The binder covers a surface of an OB-fold domain-containing protein from Listeria where aromatic and aliphatic side chains from helices and strands lie beside more polar loops.

Target sequence: MNLFLDGGAFSLYEYIKGTVTDISPEYIVIETGHIGYQIITGNPFSFSSLEGKETKVYLYQHVREDNISLFGFQTSEERYLFKKIAWRVWNWTEKCIGDYCCG

Starting minibinder, 82 residues: QRRRRLSDAQADELVDLFIEAARRVKSDNLKFLFLRLARHYARSYRNFERLLDAFDEILGGSPDSERPKRQFLERFRRIQQQ

The two are predicted to dock like this:
């Protein structure tokens, strides 16, 4: 049994709906309720045609010891796949697998 | 204790695993994200070369890959100059 809960236990947000107000090489900014949220996407430049427009983005909140990051996805299915793969990779590198142990 | 860092071997393994993840997913957005995660764990110039090769293999045919590739290369050049 994996003790790690999915992102839901530590997530403040399911999705954000707001205006794309900034696009940078590593993230977009979506503003809603007078707050701009930095959202990591794979290719922020693909949002260039959406700048200034209302956009809905599904969120995965990833919490580390010193950092909180919001990853953004156009669909909940894409988010689910990302969470599943990333979580497996991160947990594999911290645990032994079969007869092999990463020291 | 919070002082422990990933070993070089663990970091290399994360790079390999995230490159493989990028290779297997169909979404260009996920390909970019997993390659970016691999970059996060890269600690050597050899790993960066592997990442450039992986980027070209996995996203080189994507019409939207040129700008993200340039940003990726520019970040590496800054790291090399430190």
């Amino acid at each position: 049994m994996n003790l790690f809960l999915d992102g839901g236990a530590f997530s403040l947000y399911e999705y954000i709906k707001g205006t794309v107000t900034d696009i940078s090489p590593e993230y977009i900014v979506i503003e809603t309720g007078h707050i701009g949220y930095q959202i990591i996407t794979g290719n922020p430049f693909s949002f260039s045609s959406l700048e200034g427009k209302e956009t809905k983005v599904y969120l995965y909140q990833h919490v580390r010891e010193d950092n909180i990051s919001l990853f953004g996805f156009q669909t909940s299915e894409e988010r689910y796949l990302f969470k599943k793969i990333a979580w497996r990779v991160w947990n594999w590198t911290e645990k032994c697998i079969g007869d092999y142990c990463c020291g | 204790q919070r002082r422990r860092r990933l070993s070089d071997a663990q970091a290399d393994e994360l790079v390999d695993l995230f490159i493989e993840a990028a290779r297997r997913v169909k979404s260009d957005n996920l390909k970019f994200l997993f390659l970016r995660l691999a970059r996060h764990y890269a600690r050597s110039y050899r790993n960066f070369e592997r990442l450039l090769d992986a980027f070209d293999e996995i996203l080189g045919g994507s019409p939207d890959s040129e700008r993200p590739k340039r940003q990726f290369l520019e970040r590496f050049r800054r790291i090399q100059q430190q």

All structures and outcomes here are computed, not measured, and reflect how a structure prediction model rates each variant's interface. Every mutation is made in the binder, and each trial is built on and compared with the incumbent, the best design so far.

## Trial 1

F32 rests against target G42 and N43, while P68 grazes target N43 and F45. What do F32→N and P68→F do?

Prediction: The pair is neutral, and the starting design stays. N32 keeps only target G42, F68 meets target P25, and binder D64 loses its backbone hydrogen bond to target N43. These changes may be minor or may cancel.

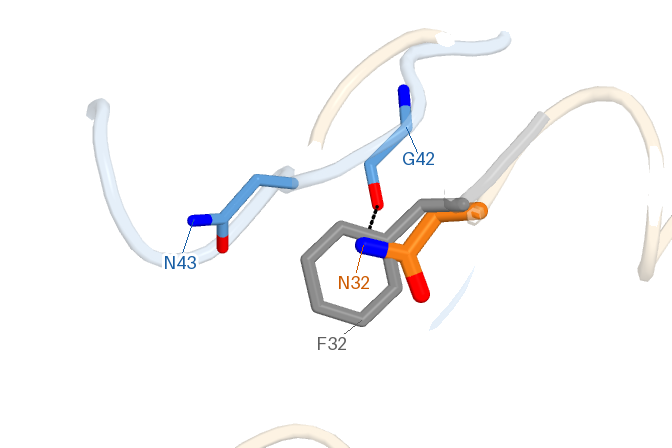
F32→N near target G42 and N43, with the old side chain gray, the new one orange and target residues blue. Each close-up shows one of several predicted models, with close polar atoms joined by dashes; only those that persist from model to model count as bonds in the text.

## Trial 2

E13 lies against target W92, and F34 against target F82 and I85. How do E13→Q and F34→M fare?

Prediction: The variant ranks lower and is dropped. Both new residues keep the old partners, so the contacts do not explain the result. Flexible methionine might fit less snugly than a ring, but neither mutation is isolated.

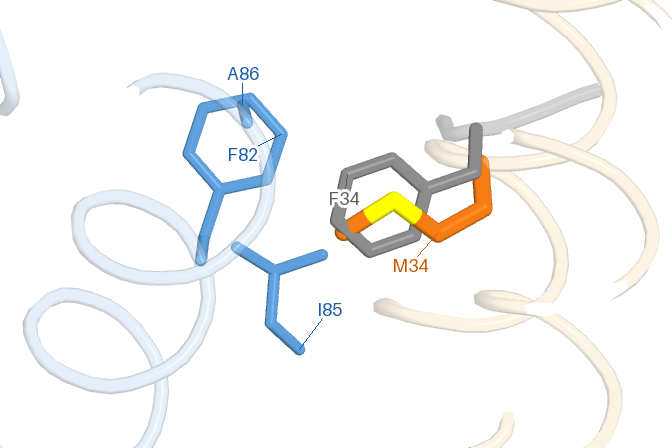
F34→M beside target F82, I85 and A86.

## Trial 3

R2 has no stable partner, and F32 covers target G42 and N43. What follows from R2→K and F32→W?

Prediction: The ranking holds, and neither is kept. K2 brushes target C101, and W32 covers the same loop residues as before. The larger ring seems to be tolerated without adding anything.

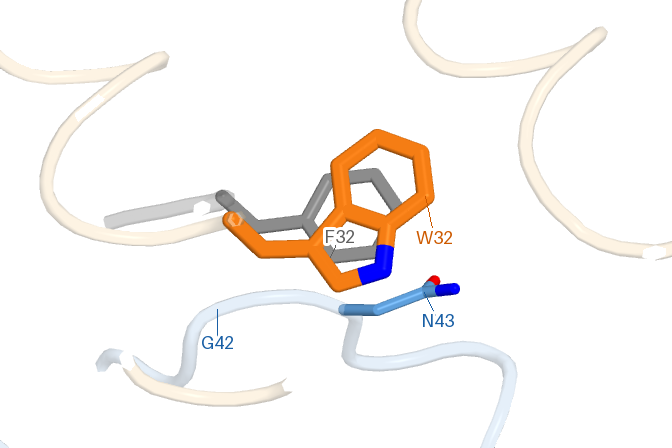
F32→W beside target G42 and N43.

## Trial 4

In helix 1, E13 contacts target W92 and L14 contacts target T93, while loop residue R2 has no lasting contact. What about R2→N, E13→Q and L14→R?

Prediction: This design ranks higher and becomes the incumbent, carrying all three forward. Binder N2 remains unengaged, and Q13 moves to target T93. R14 lies along target W90 and T93, hydrogen-bonds to T93 and the W90 backbone, and forms a salt bridge with target E94. Arginine's long stem and charged tip plausibly drive the gain, though it is not tested alone.

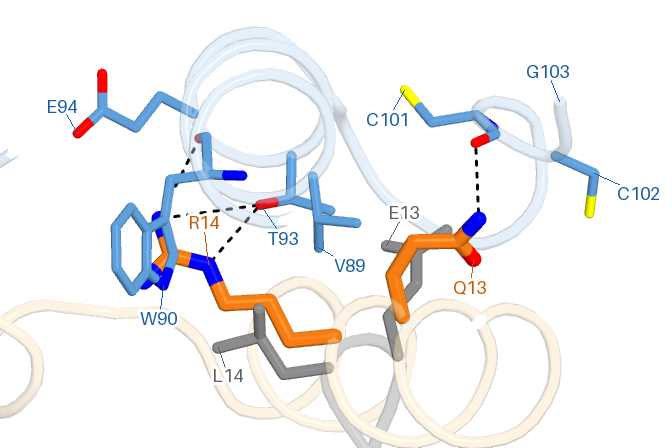
L14→R and E13→Q near target W90, T93 and E94.

## Trial 5

R36 forms a salt bridge with target E26 and hydrogen-bonds to the target backbone at E26 and T41. P68 sits on target F45. Where do R36→K and P68→N rank?

Prediction: They rank higher, and both enter the incumbent. K36 gives up the salt bridge and bonds to the backbone of target P25, T41 and G42, while N68 skims target N43. Binder L37 gains target F71, and binder D64 loses its bond to target N43. Lysine's compact ammonium group may suit this cluster of carbonyls, although N68 could share the credit.

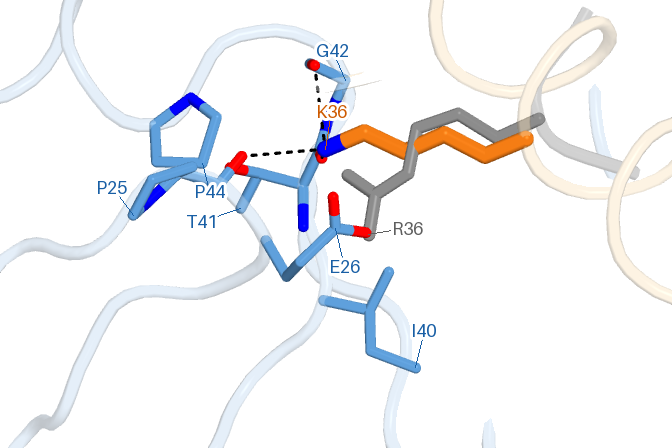
R36→K among target P25, E26, T41 and G42.

## Trial 6

Along helix 2, L30 touches target F73 and L81, L33 nestles among target T41, G42, F71, F73 and F82, and Y41 hydrogen-bonds to target W90. What comes of L30→Y, L33→S and Y41→W?

Prediction: The set is strongly deleterious and is discarded. The binder cannot be placed reliably, so its new contacts are unknown. Enlarging two side chains while shrinking another may spoil the helix's fit.

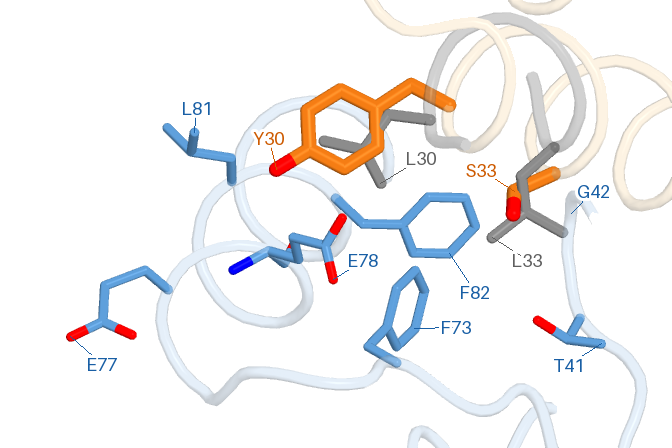
L33→S and L30→Y near target F73, L81 and F82.

## Trial 7

L33 spans target T41, G42, F71, F73 and F82, whereas R4 has no regular partner. How does L33→S fare alongside R4→L?

Prediction: The pair ranks below the incumbent. L4 stays unengaged. S33 bonds to the target G42 backbone and keeps target F73 and F82, but loses T41 and F71. New hydrogen bonds, here and elsewhere, apparently cannot replace leucine's nonpolar bulk.

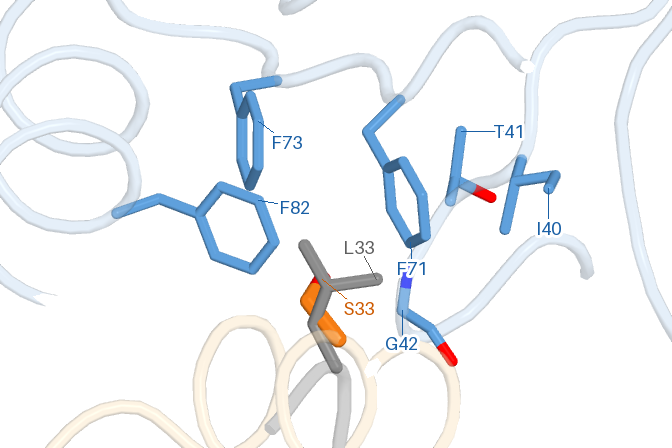
L33→S among target G42, F71, F73 and F82.

## Trial 8

L37 fits against target F71, F82 and W90, and Y41 hydrogen-bonds to that same tryptophan. What happens with L37→G and Y41→F?

Prediction: The variant ranks far lower. Neither new residue holds a contact, and binder R14 loses target W90. Glycine removes a side chain and tends to loosen helices, while phenylalanine lacks tyrosine's hydroxyl, so either could contribute.

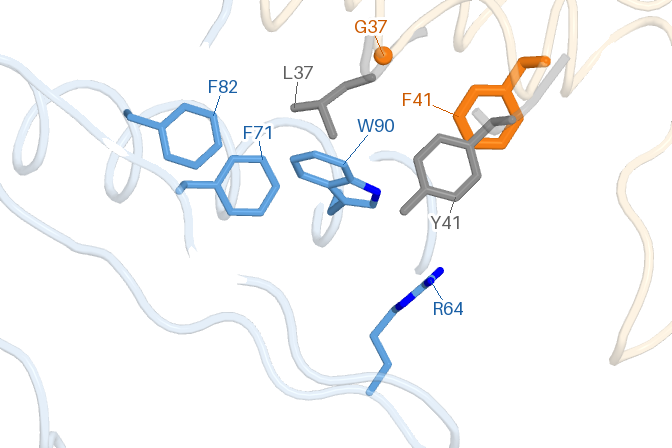
L37→G and Y41→F near target F71, F82 and W90.

## Trial 9

R14 engages target W90, T93 and E94, V25 grazes target L81 and I85, and L37 meets target F71, F82 and W90. What is the effect of R14→Q, V25→I and L37→K?

Prediction: Together they are deleterious. I25 settles on target L81, but Q14 trades arginine's partners for target V89, and K37 hardly reaches the aromatic rings. Losing a salt bridge and bringing charge to a nonpolar patch are both plausible costs.

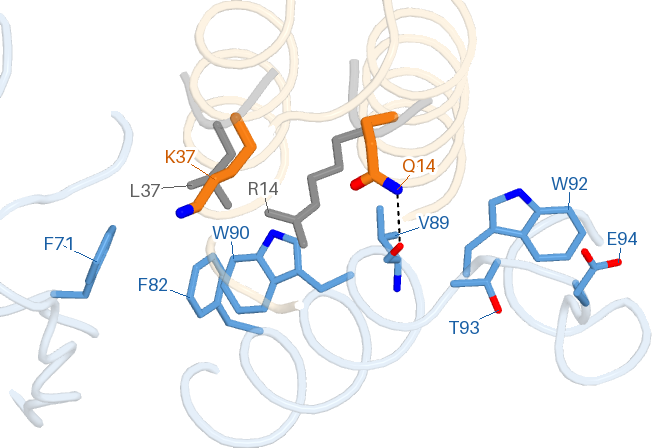
R14→Q and L37→K with target F71, F82, V89, W90 and E94.

## Trial 10

K36 bonds to the backbone of target P25, T41 and G42, Y41 bonds to target W90, and R4 is unengaged. How do R4→L, K36→T and Y41→I compare?

Prediction: They rank lower. The binder shifts, T36 has no stable contact, I41 leans on target W90 without a hydrogen bond, and L4 brushes target N2. Threonine is probably too short to reach the loop carbonyls, though the lost tyrosine may also matter.

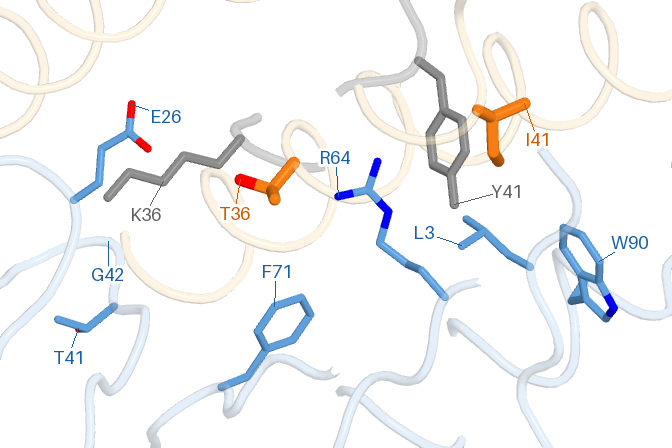
K36→T and Y41→I near target T41, G42 and W90.

## Trial 11

Q13 skims target W92 and T93, L17 rests on target V89 and W92, and K36 holds the target backbone at P25, T41 and G42. What do Q13→S, L17→Y and K36→I bring?

Prediction: A much lower rank follows. S13 grazes target W92, while Y17 keeps leucine's partners and adds target I85 and R88, bonding to the I85 backbone. I36 loses the loop contacts, the binder shifts, and its R14 leaves target W90. The missing lysine, the bulkier tyrosine or both may displace it.

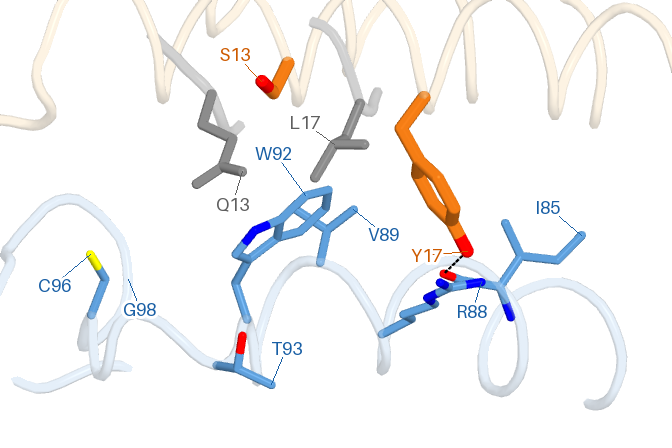
L17→Y and Q13→S near target I85, R88, V89 and W92.

## Trial 12

Q13 lightly touches target W92 and T93, R14 engages target W90, T93 and E94, and R39 pairs with target E26. What results from Q13→E, R14→L and R39→M?

Prediction: The combination is deleterious. E13 gains a hydrogen bond to target W92, but L14 retains only packing against target T93, and M39 has no stable partner. Removing salt bridges to both glutamates probably outweighs the new bond.

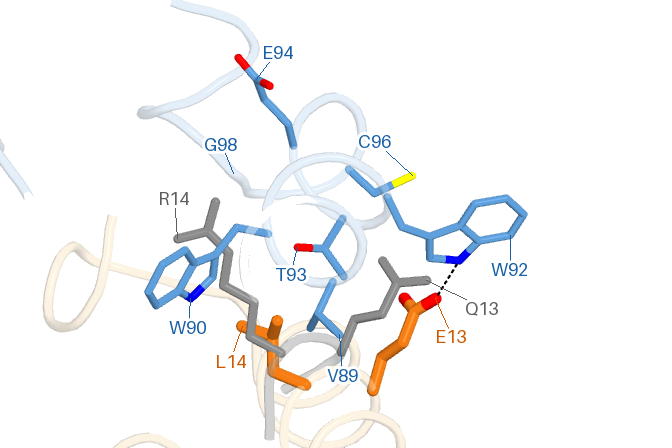
R14→L and Q13→E beside target W90, W92, T93 and E94.

## Trial 13

R14 reaches target W90, T93 and E94, L37 contacts target F71, F82 and W90, and R75 grazes target E26. Where do R14→H, L37→F and R75→K land?

Prediction: The incumbent ranks above them. F37 keeps leucine's partners and K75 rests on target E26, but H14 holds only target T93. Shorter and mostly uncharged, histidine is a likely liability, although crowding by F37 cannot be excluded.

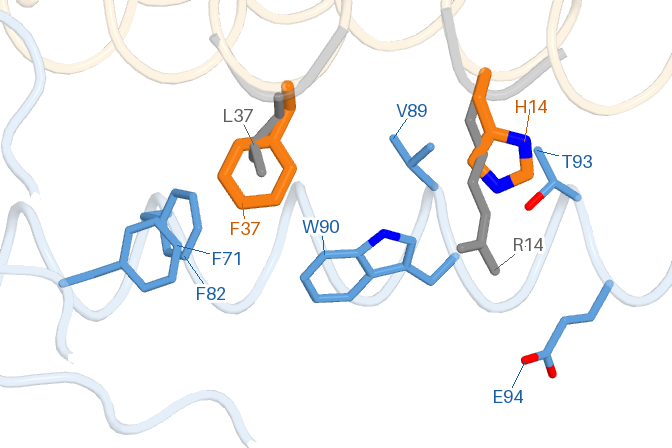
R14→H and L37→F with target F71, F82, W90, T93 and E94.

## Trial 14

Q10 hydrogen-bonds to the backbone of target T93, and R3 has no lasting contact. Do R3→P and Q10→E change the ranking?

Prediction: It stays about level, and neither is adopted. P3 brushes target R64, E10 disengages, and binder R14 also loses target T93. Contacts with that threonine therefore seem dispensable here.

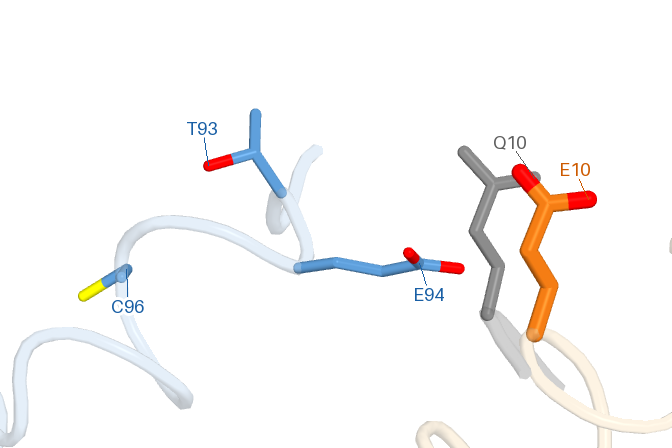
Q10→E near target T93, E94 and C96.

## Trial 15

V25 skims target L81 and I85, F32 covers target G42 and N43, and L37 sits against target F71, F82 and W90. What about V25→N, F32→I and L37→Y?

Prediction: This set is strongly deleterious. N25 keeps the same light contacts, I32 retains only target G42, and Y37 adds a hydrogen bond to target H62 while keeping the aromatic partners. The contacts do not explain so large a fall, though tyrosine may be too bulky or polar here.

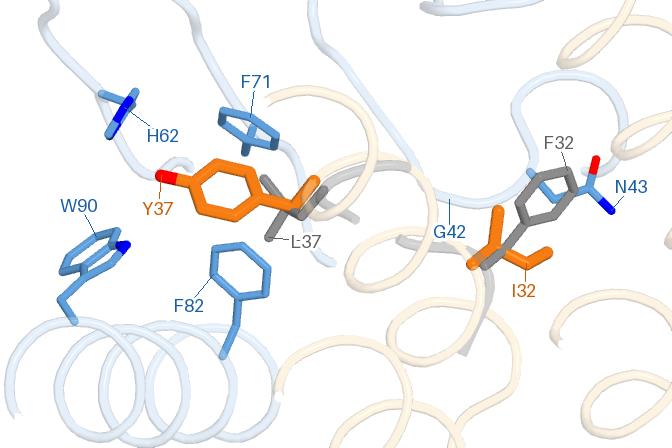
L37→Y and F32→I with target G42, H62, F71, F82 and W90.

## Trial 16

Q10 bonds to the target T93 backbone, and R67 in helix 4 just reaches target F45. How does Q10→E fare with R67→K?

Prediction: The result is neutral, leaving the incumbent in place. E10 only grazes target C96, while binder K67 and Q71 settle against target F45. Again, the glutamine's hydrogen bond appears to count for little.

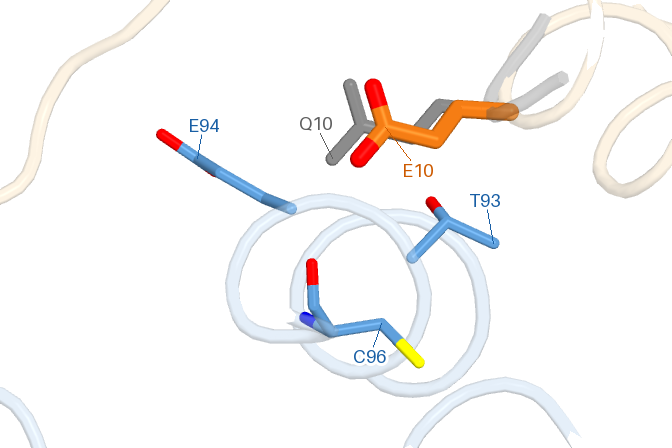
Q10→E beside target T93, E94 and C96.

## Trial 17

D16 has no regular partner, and R67 brushes target F45. What do D16→E and R67→K do?

Prediction: The variant ranks about the same and is not retained. Neither new residue holds a contact. Both mutations preserve charge at the margins of the interface, which probably explains the tolerance.

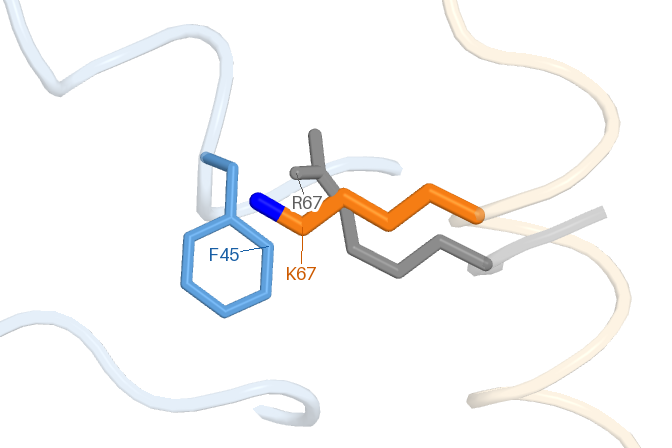
R67→K near target F45.

## Trial 18

F18 lies across target A86, V89 and W90, F34 meets target F82 and I85, and Y41 bonds to target W90. What follows from F18→L, F34→I and Y41→K?

Prediction: The design ranks far lower. L18 keeps only target V89, I34 keeps only target F82, and K41 brings positive charge close to target R64. Thinner packing and charge repulsion could both contribute.

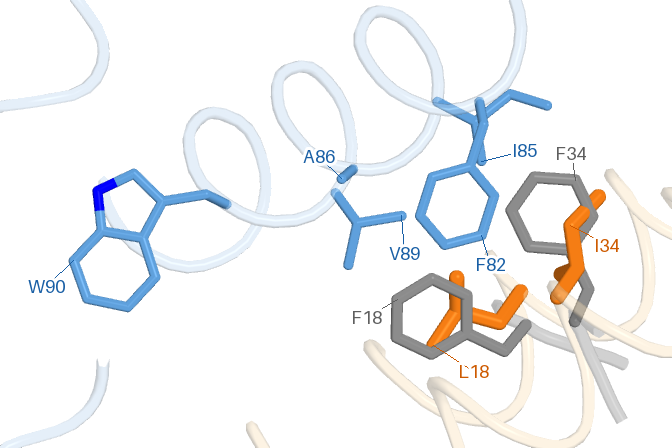
F18→L and F34→I with target F82, I85, A86, V89 and W90.

## Trial 19

F18 contacts target A86, V89 and W90, and F34 contacts target F82 and I85. How do F18→M and F34→I fare with binder Y41 left in place?

Prediction: They are strongly deleterious. M18 holds only target V89 and I34 only target F82, while binder R14 loses its bond to the target W90 backbone. Replacing both rings is enough for a large fall, probably through lost packing, but their separate shares are unknown.

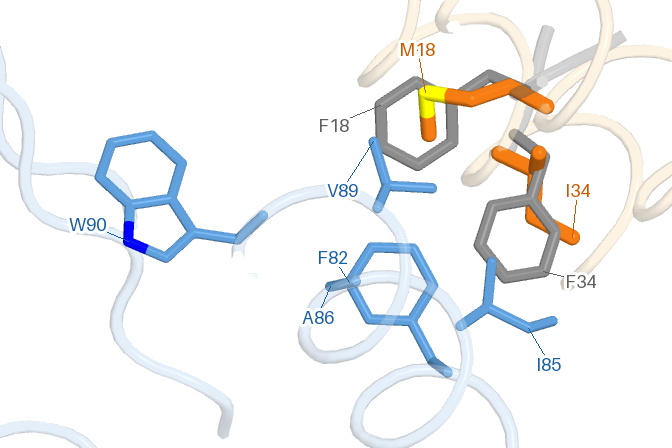
F34→I and F18→M with target F82, I85, A86, V89 and W90.

## What the target wants

The best design is the incumbent from trial 5, which ranks higher than the start and carries R2→N, E13→Q, L14→R, R36→K and P68→N.

Final sequence: QNRRRLSDAQADQRVDLFIEAARRVKSDNLKFLFLKLARHYARSYRNFERLLDAFDEILGGSPDSERNKRQFLERFRRIQQQ

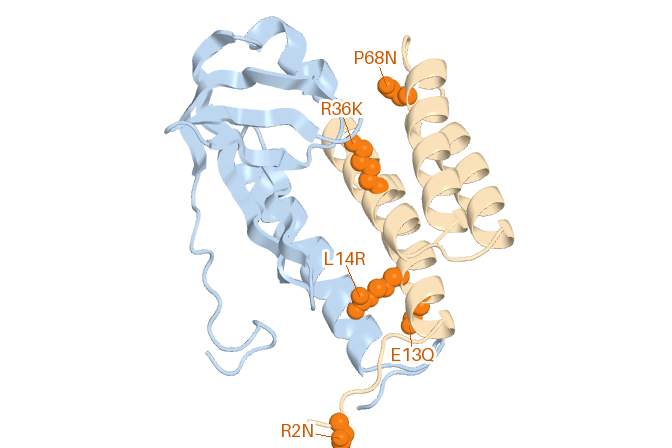
The whole final complex, with the target pale blue, the binder pale orange and side chains that differ from the start as orange spheres.

The predictions favor a nonpolar center on the binder: phenylalanines at 18 and 34 against the target's helical surface, and leucines at 33 and 37 against its aromatic cluster. Binder L17, L30 and Y41 complete this face, though each is changed only alongside other interface residues.

Around that center, they favor long, positive side chains. Binder R14 reaches target W90 and E94, binder K36 bonds to the target's loop backbone, and binder R39 pairs with target E26. Binder positions 3, 10, 16 and 67 tolerate the substitutions tried, and 32 accepts asparagine or tryptophan.

The predictions disfavor designs that shrink the central side chains or make them polar, enlarge position 37, or shorten the basic residues at 14 and 36, even when new hydrogen bonds appear. Because every trial combines mutations, these preferences for individual positions remain inferences.